A minibinder against a DinB family protein from Flavobacteriales

The surface covered by the binder was a stretch of helices rich in histidine, with hydrophobic side chains alongside and a rim of loops and charged residues. It belonged to a DinB family protein from Flavobacteriales. Nothing here was measured: the structures and the effects on binding all came from computational prediction.

The target sequence was: MQIKESIHQTLNQLENILYQLNDEEYTKTVDLINKQTIGKHVRHIVEFFQCLLQAEKIVCFDSRKRELKIETSTEYTLDTIAKIKVEIEQLDFDQPIVLEQLIGDDVLEVNSTIGRELVYCIDHSIHHFAIIKMVLKADFPYINFDKDFGIAYSTLNFTKQK

The starting binder, 77 residues long, was: SIDYSRFTLNENDSYVYIAAYQVNEAIRAGSNSAEAKRLKSLVDQWRRLHAAGDEAGRRALIEDIARAFKRFAEVEQ

Structure prediction before any mutation:
Amino acid sequence: MQIKESIHQTLNQLENILYQLNDEEYTKTVDLINKQTIGKHVRHIVEFFQCLLQAEKIVCFDSRKRELKIETSTEYTLDTIAKIKVEIEQLDFDQPIVLEQLIGDDVLEVNSTIGRELVYCIDHSIHHFAIIKMVLKADFPYINFDKDFGIAYSTLNFTKQK
Amino acid sequence: SIDYSRFTLNENDSYVYIAAYQVNEAIRAGSNSAEAKRLKSLVDQWRRLHAAGDEAGRRALIEDIARAFKRFAEVEQ
């Protein structure tokens, strides 16, 4: 329940930004982020969700498929987010999955769940939101966003500990 | 020329998180450049300051990280 609400809040905040950007702004290189673009950071967010949704038994975010159109077209990205929102509703958050990650020279495999990895996707998204917010404040100050946009939750370490 | 005081500590920490992700990805892909090693060293220092709750230390380090990240990006991209 709360995870679904957080995912929708995260994706809704991203959509709100995307509705206000044209493709020229979306693909404009920005010095603050080393000539990267807002689109590149949004693609990172979207592809992590796609990677998890496409995983069967193993998820490896480092091996995620890359799709450049997410980085260049706000309309295509909005359509992609809409599909993600539908697919997330079908997930069993308790379903086991193995997280694969490179640590130094080794491959680490960790037992996890779909729900745990969705929390990671939310946290990862919030870091990119903070970067996007810095860019908006510096270069596109006419774009509106909620006061809590890009503020990290302590999602794994919620202040309401148990 | 970038005035990082215009950003919150949370925003600066997220900037470092993104730099950490990218340098770790490059190292995993086989990078051994001086620029990657420098950025990695600064990111690791930032992590220690964060774990210690040292806000002033993190503020003092952000400009070095930003410069190292820019040079890393020029070499790795």
């Amino acid at each position: 329940m709360q995870i679904k609400e957080s995912i929708h809040q995260t994706l809704n905040q991203l959509e709100n930004i995307l509705y206000q950007l044209n493709d020229e702004e979306y693909t404009k290189t920005v010095d603050l982020i080393n000539k990267q673009t807002i689109g590149k950071h949004v693609r990172h967010i979207v592809e992590f969700f796609q990677c998890l949704l496409q995983a069967e038994k193993i998820v490896c975010f480092d091996s995620r498929k890359r799709e450049l159109k997410i980085e260049t077209s706000t309309e295509y990205t909005l359509d992609t987010i809409a599909k993600i929102k539908v697919e997330i509703e079908q997930l069993d958050f308790d379903q086991p999955i193995v997280l694969e990650q490179l640590i130094g020279d080794d491959v680490l495999e960790v037992n996890s769940t779909i729900g745990r990895e969705l929390v990671y996707c939310i946290d990862h998204s919030i870091h990119h939101f903070a970067i996007i917010k810095m860019v908006l404040k510096a270069d596109f100050p006419y774009i509106n966003f909620d006061k809590d946009f890009g503020i990290a939750y302590s999602t794994l370490n919620f202040t309401k500990q148990k | 020329s970038i005035d990082y005081s215009r950003f919150t500590l949370n925003e600066n920490d997220s900037y470092v998180y993104i730099a950490a992700y990218q340098v770790n990805e490059a190292i995993r892909a086989g990078s051994n450049s001086a620029e990657a090693k420098r950025l990695k060293s600064l990111v690791d220092q930032w992590r220690r300051l964060h774990a210690a709750g040292d806000e002033a230390g993190r503020r003092a380090l952000i400009e070095d990280i930003a410069r190292a990240f820019k040079r890393f990006a020029e070499v790795e991209q």

The binder laid its first helix across this surface, with Ser14, Tyr17 and Ile18 against target His127. At one end, binder Glu11 paired with target Lys133 and Lys137. At the other, binder Glu25 and Arg28 paired with target Arg66 and Asp62, respectively. The binder's opening loop rested on target Leu32, and its third helix reached target Asn34. Each variant was compared with the baseline, the best design up to that point.

Trp46→Tyr, in the binder's second helix, gave a large predicted gain. Neither ring made lasting contact with the target. Elsewhere, binder Tyr17 gained a hydrogen bond to target His124 and binder Tyr21 settled against the same histidine, while binder Tyr15 lost its hydrogen bond to the backbone of target Leu32. The smaller ring may have acted indirectly, through the binder's own fold. Tyr46 entered the baseline.

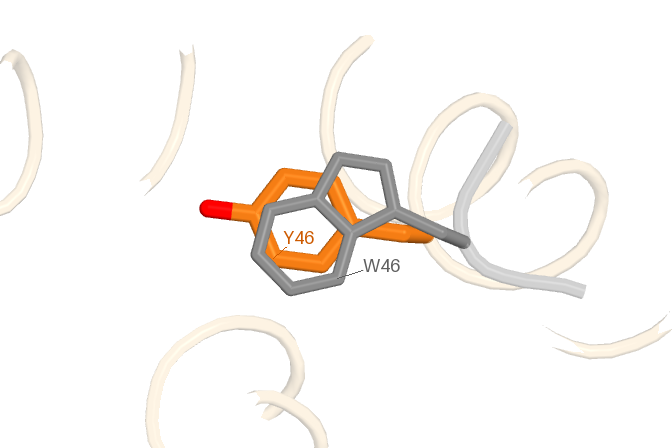
Binder Trp46→Tyr, with the old side chain in gray and the new in orange; target residues, blue in the close-ups, were too distant to be drawn here. Only one of the repeated predictions is pictured each time, with dashes for its possible hydrogen bonds; the text counts only contacts that most of the models share.

Gln22→Glu, in the first helix, was predicted to be severely damaging. The glutamine had formed a hydrogen bond with target Gln36, and with glutamate the binder could no longer be placed reliably. The side chains are nearly the same shape, but glutamate is charged and cannot donate a hydrogen bond, so this spot probably needed a neutral amide.

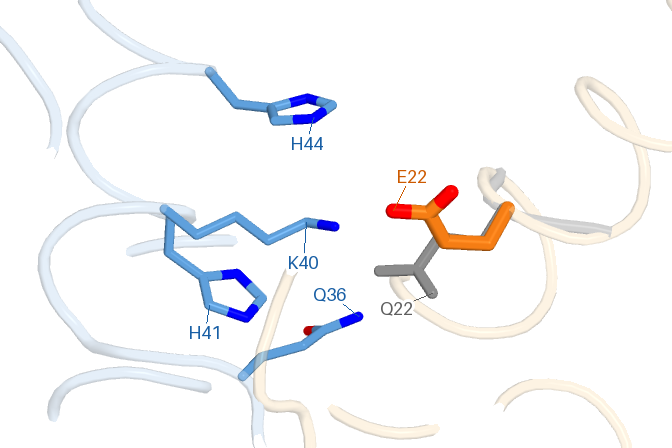
Binder Gln22→Glu, laid onto the baseline pose, with target Gln36, Lys40, His41 and His44.

Ile2→Leu/Ile18→Met/Tyr21→Arg was computed to be highly unfavorable, leaving no dependable binding mode. In the baseline, loop residue Ile2 had leaned on target Leu32, Ile18 on target His127, His128 and Ile131, and Tyr21 on target Phe48 and His124. Arginine brought a positive charge toward the histidines, and methionine replaced a branched side chain with a flexible one. The blame could not be assigned to any single swap.

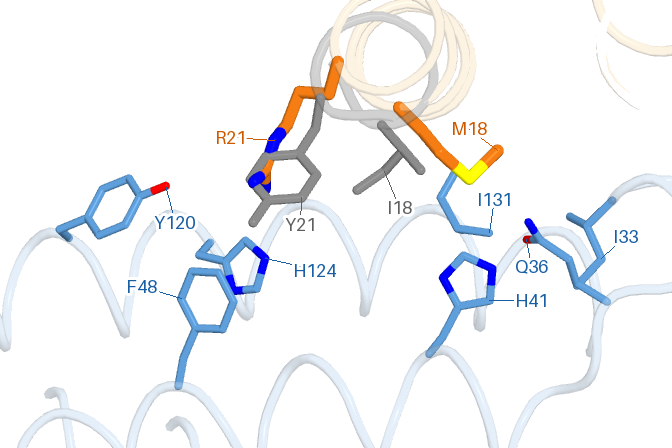
Binder Ile18→Met and Tyr21→Arg, with target residues including His41, Phe48, Tyr120, His124 and Ile131.

A large predicted loss followed Glu11→Asp/Ser14→Asp/Tyr15→Phe, all in the first helix, and the binder's position became uncertain. Glu11 had formed salt bridges with target Lys133 and Lys137, Ser14 had hydrogen-bonded to target His127, and Tyr15 had lain against target Ile131. The swaps shortened an acid, put a charge where a small hydroxyl had fitted, and removed the tyrosine hydroxyl. Any of these could have contributed.

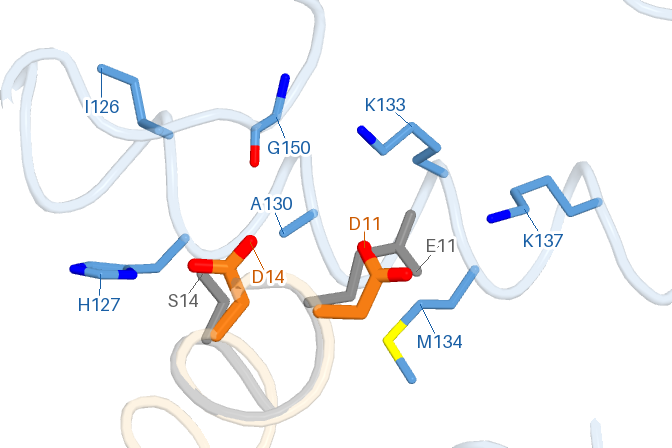
Binder Glu11→Asp and Ser14→Asp, laid onto the baseline pose, with target residues including His127, Lys133, Met134 and Lys137.

Arg6→Met/Tyr21→Glu/Phe69→Trp was predicted to be advantageous. Where Tyr21 had rested on target Phe48 and His124, Glu21 lay against target His44 and formed hydrogen bonds with His124 and His128. A carboxylate is a natural partner for histidine NH groups, which made this a plausible source of the gain, though the swap was not tested alone. Met6 gave up the arginine's faint contact with target Ala138, and Trp69, in the third helix, only grazed target Asn34 and Gln36. Hydrogen bonds from binder Asn10 to the target Gly150 backbone and from binder Tyr17 to target His124 disappeared. All three swaps were carried forward.

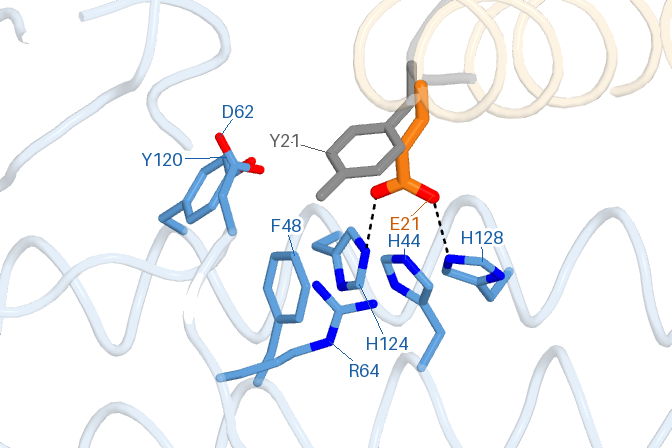
Binder Tyr21→Glu, with target residues including His44, Phe48, His124 and His128.

Glu21→Gln was predicted to destabilize the complex greatly. The amide merely brushed target Tyr120, His124 and His128, losing the glutamate's hydrogen bonds and its contact with His44. Binder Asn10 regained its bond to the target Gly150 backbone, but that did not compensate. Since the shape hardly changed, the result suggested that glutamate's value among these histidines came from its charged, hydrogen-bond-accepting tip.

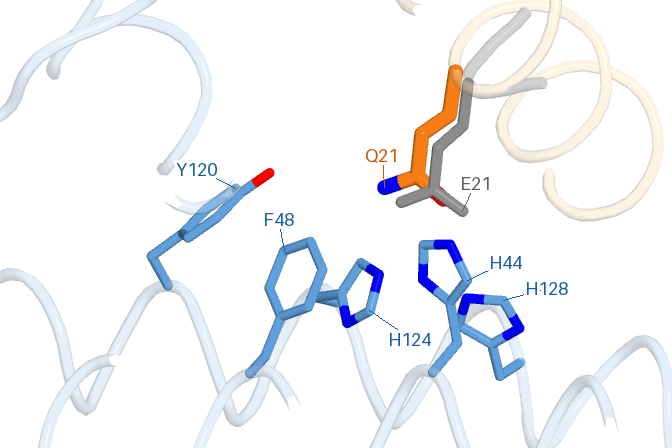
Binder Glu21→Gln, with target His44, Phe48, Tyr120, His124 and His128.

With Glu11→Leu came a steep predicted loss, and no convincing arrangement of the complex remained. The glutamate had lain along target Met134 while pairing with Lys137. Leucine could in principle cover a methionine, but it offers nothing to a lysine's charge, so the salt bridge was probably the more important of the glutamate's jobs.

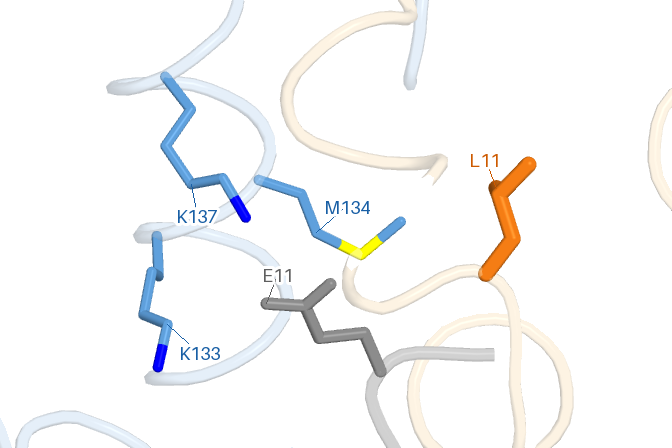
Binder Glu11→Leu, laid onto the baseline pose, with target Lys133, Met134 and Lys137.

Lys70→His, in the third helix, was computed to be strongly unfavorable. The lysine had only skimmed target Asn34, whereas the histidine pressed against it and hydrogen-bonded to both Asn34 and the backbone of target Leu32. Binder Met6 and Trp69 also gained contacts with that loop. But the whole binder shifted: its Glu11 lost target Met134 and Lys137, and its Tyr15 left target Ile131. New contacts at the rim seemed to have been bought at the expense of more valuable ones along the first helix.

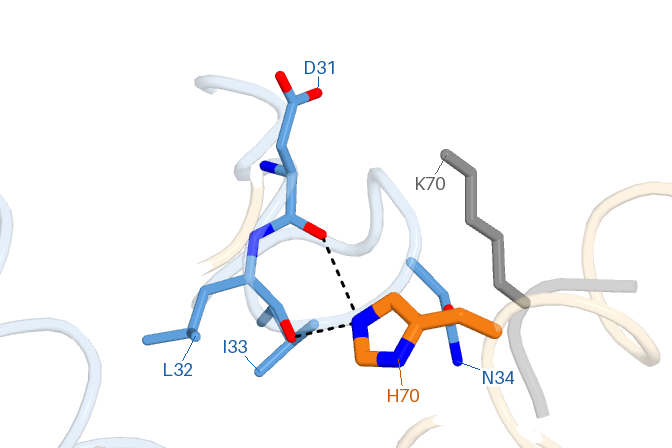
Binder Lys70→His, with target Asp31, Leu32, Ile33 and Asn34.

Trp69→Leu was predicted to be very damaging. Locally, little changed, as a light touch on target Asn34 and Gln36 became a light touch on Asn34 alone. The first helix, however, lost the hydrogen bonds from Glu21 to target His128 and from Gln22 to target Gln36, along with the salt bridge from Glu25 to target Arg64. An aromatic ring at position 69, present in the starting phenylalanine too, may have helped hold that helix in place.

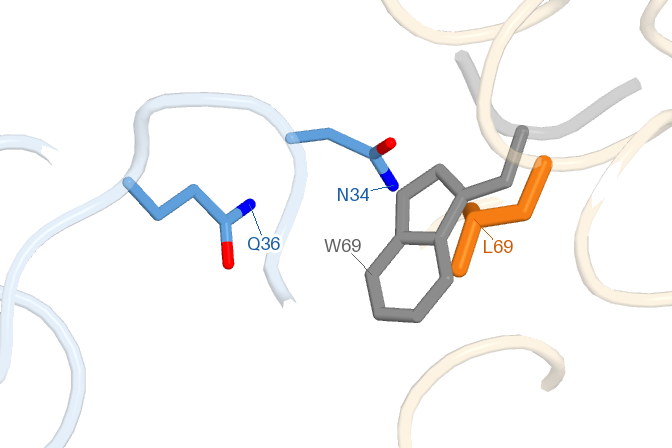
Binder Trp69→Leu, with target Asn34 and Gln36.

Tyr15→Trp produced a predicted loss. Both rings covered target Ile131 and Met134, so the larger one found no new partner, while binder Glu11, one helical turn away, lost its contact with Met134. The extra bulk may have crowded a patch that tyrosine already filled.

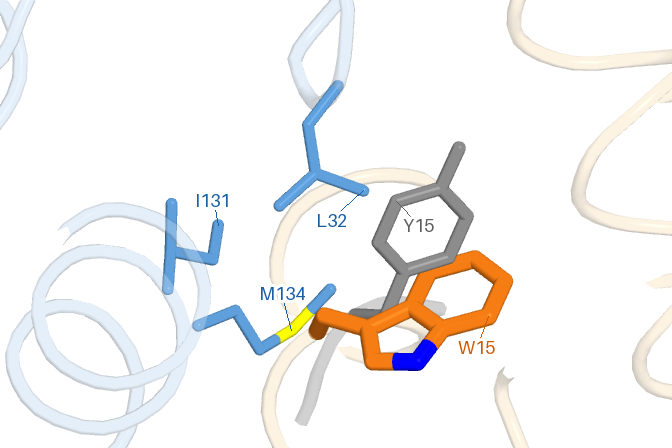
Binder Tyr15→Trp, with target Leu32, Ile131 and Met134.

Tyr4→Arg/Ser14→Leu/Glu21→Leu was predicted to destabilize the complex severely, and the binder found no settled position. Tyr4 had covered target Leu32, a hydrophobic partner less suited to arginine. Leucines could reproduce neither the hydrogen bond from Ser14 to target His127 nor those from Glu21 to target His124 and His128. The outcome agreed with the earlier loss on replacing Glu21, but did not isolate any swap.

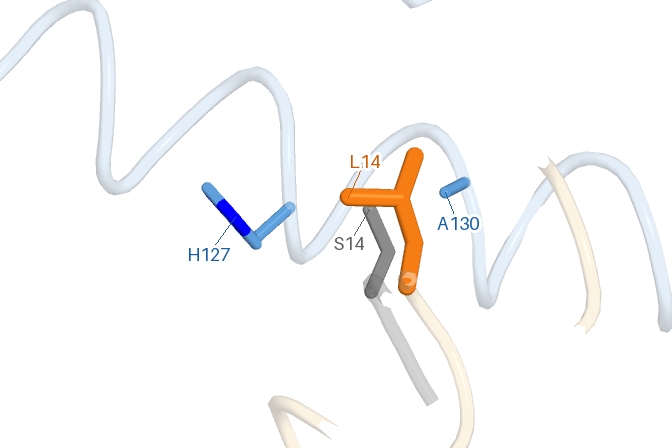
Binder Ser14→Leu, with target His127 and Ala130.

Val43→Ala, in the second helix, was computed to be favorable. Neither residue engaged the target, yet binder Asn10 recovered its hydrogen bond to the target Gly150 backbone, and binder Glu25 gained one to target His44. Alanine is smaller than valine and generally more comfortable in a helix, so the benefit may have come through the fold, although the contacts did not establish this. The baseline took on Ala43.

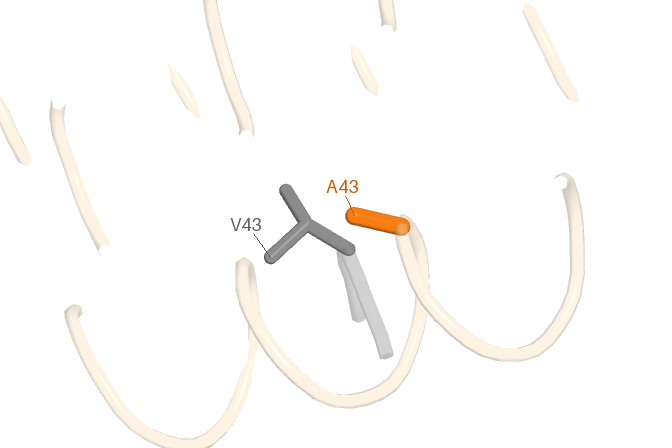
Binder Val43→Ala, with no target residue near enough to be drawn.

Ile18→Phe was predicted to be damaging. The ring met the same target residues as the isoleucine, His127, His128 and Ile131, and binder Met6 and Tyr15 picked up contacts with target Lys137 and Leu32, respectively. However, binder Ser14 no longer nestled against target His127, and binder Glu21 lost its contact with target His44 and its hydrogen bond to His124. A bulkier residue between positions 14 and 21 apparently eased both away from their histidines.

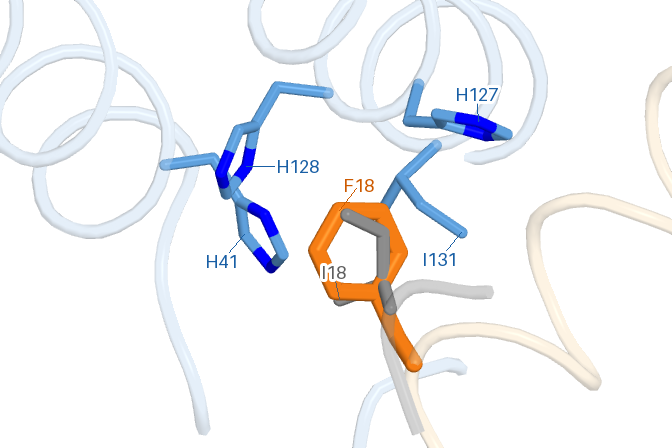
Binder Ile18→Phe, with target His41, His127, His128 and Ile131.

Asn12→Leu was predicted to stabilize the complex. The asparagine had made no persistent contact, and the leucine just reached target Met134. Binder Met6 came to rest on target Lys137, while binder Glu25 exchanged its hydrogen bond to target His44 for a salt bridge with Arg66. So light a touch on Met134 seemed an incomplete explanation, and leucine's greater preference for helices may also have helped. Leu12 joined the baseline.

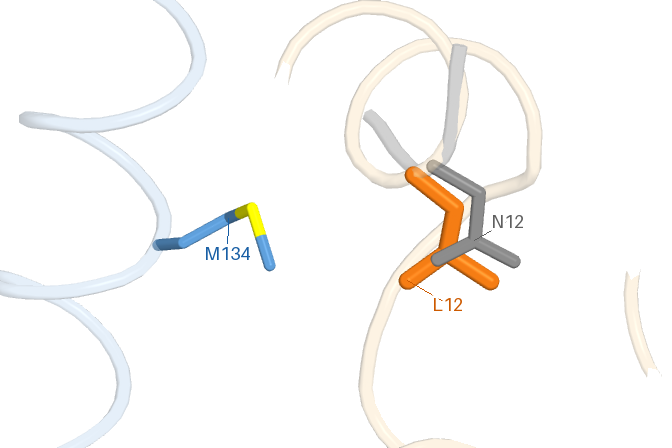
Binder Asn12→Leu, with target Met134.

For Tyr15→Ile/Tyr17→Ser/Ala73→Gln, the predicted loss was large, with no trustworthy placement of the binder. Tyr15 had spanned target Leu32, Ile131 and Met134, Tyr17 had lain on target His127, and Ala73, in the third helix, had sat against target Asn34. Removing the rings probably thinned the interface, and glutamine may have been too long for the alanine's place, but these effects could not be separated.

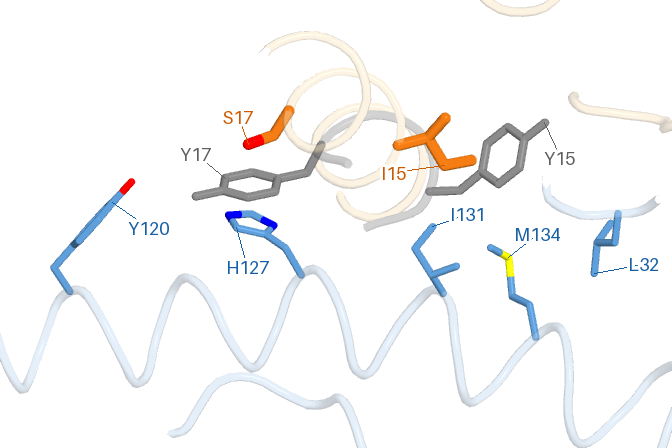
Binder Tyr15→Ile and Tyr17→Ser, with target Leu32, Tyr120, His127, Ile131 and Met134.

Tyr4→Phe/Tyr17→Val/Glu21→Thr was computed to be unfavorable. Phe4 kept the contact with target Leu32 and Val17 the one with target His127, but the short, neutral Thr21 lost the hydrogen bonds to target His124 and His128. Binder Glu25 also lost its salt bridges with target Arg64 and Arg66, and binder Asn10 its bond to the Gly150 backbone, although binder Tyr15 gained a hydrogen bond to the target Leu32 backbone. Position 21 was the likeliest culprit, without being isolated.

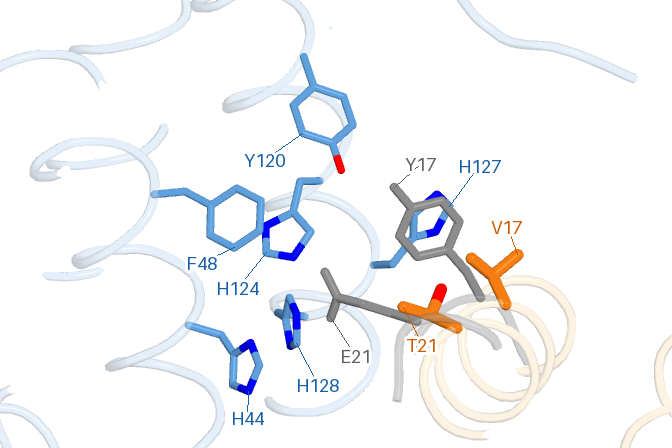
Binder Tyr17→Val and Glu21→Thr, with target residues including His44, His124, His127 and His128.

The best design overall was therefore the baseline carrying Arg6→Met/Asn12→Leu/Tyr21→Glu/Val43→Ala/Trp46→Tyr/Phe69→Trp. It showed a large predicted gain over the start and a confidently modelled interface, in which binder Trp69 now rested on target Ile131.

Its sequence was: SIDYSMFTLNELDSYVYIAAEQVNEAIRAGSNSAEAKRLKSLADQYRRLHAAGDEAGRRALIEDIARAWKRFAEVEQ

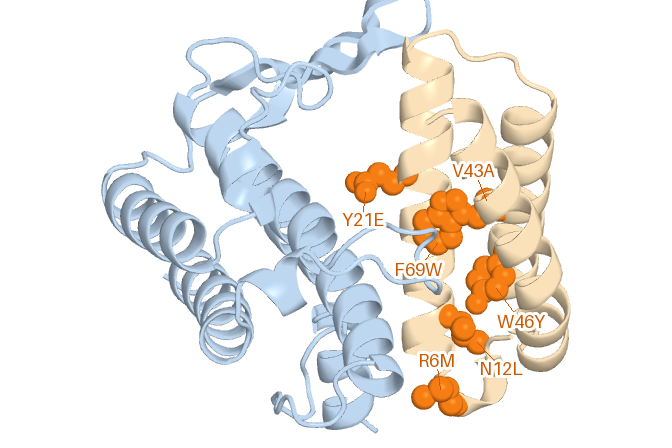
The whole final complex, with the target in pale blue, the binder in pale orange and the side chains that differed from the start as orange spheres.

For this target, the predictions favored a binder whose first helix carried the interface. Single swaps supported a glutamate at binder position 21, facing target His124 and His128, a glutamate at 11 for target Lys137, and a neutral glutamine at 22 for target Gln36. They favored isoleucine over phenylalanine at 18 and tyrosine over tryptophan at 15, both beside target Ile131. The best design also kept a small hydroxyl at 14 against target His127, hydrophobic loop residues over target Leu32, and complementary charges at 25 and 28, though none of these was tested alone. Around this core, the predictions favored Leu12, Ala43, Tyr46 and an aromatic ring at 69. They argued against removing the charge at 11 or 21, adding one at 22, enlarging 15 or 18, and gaining rim contacts that moved the first helix off its partners.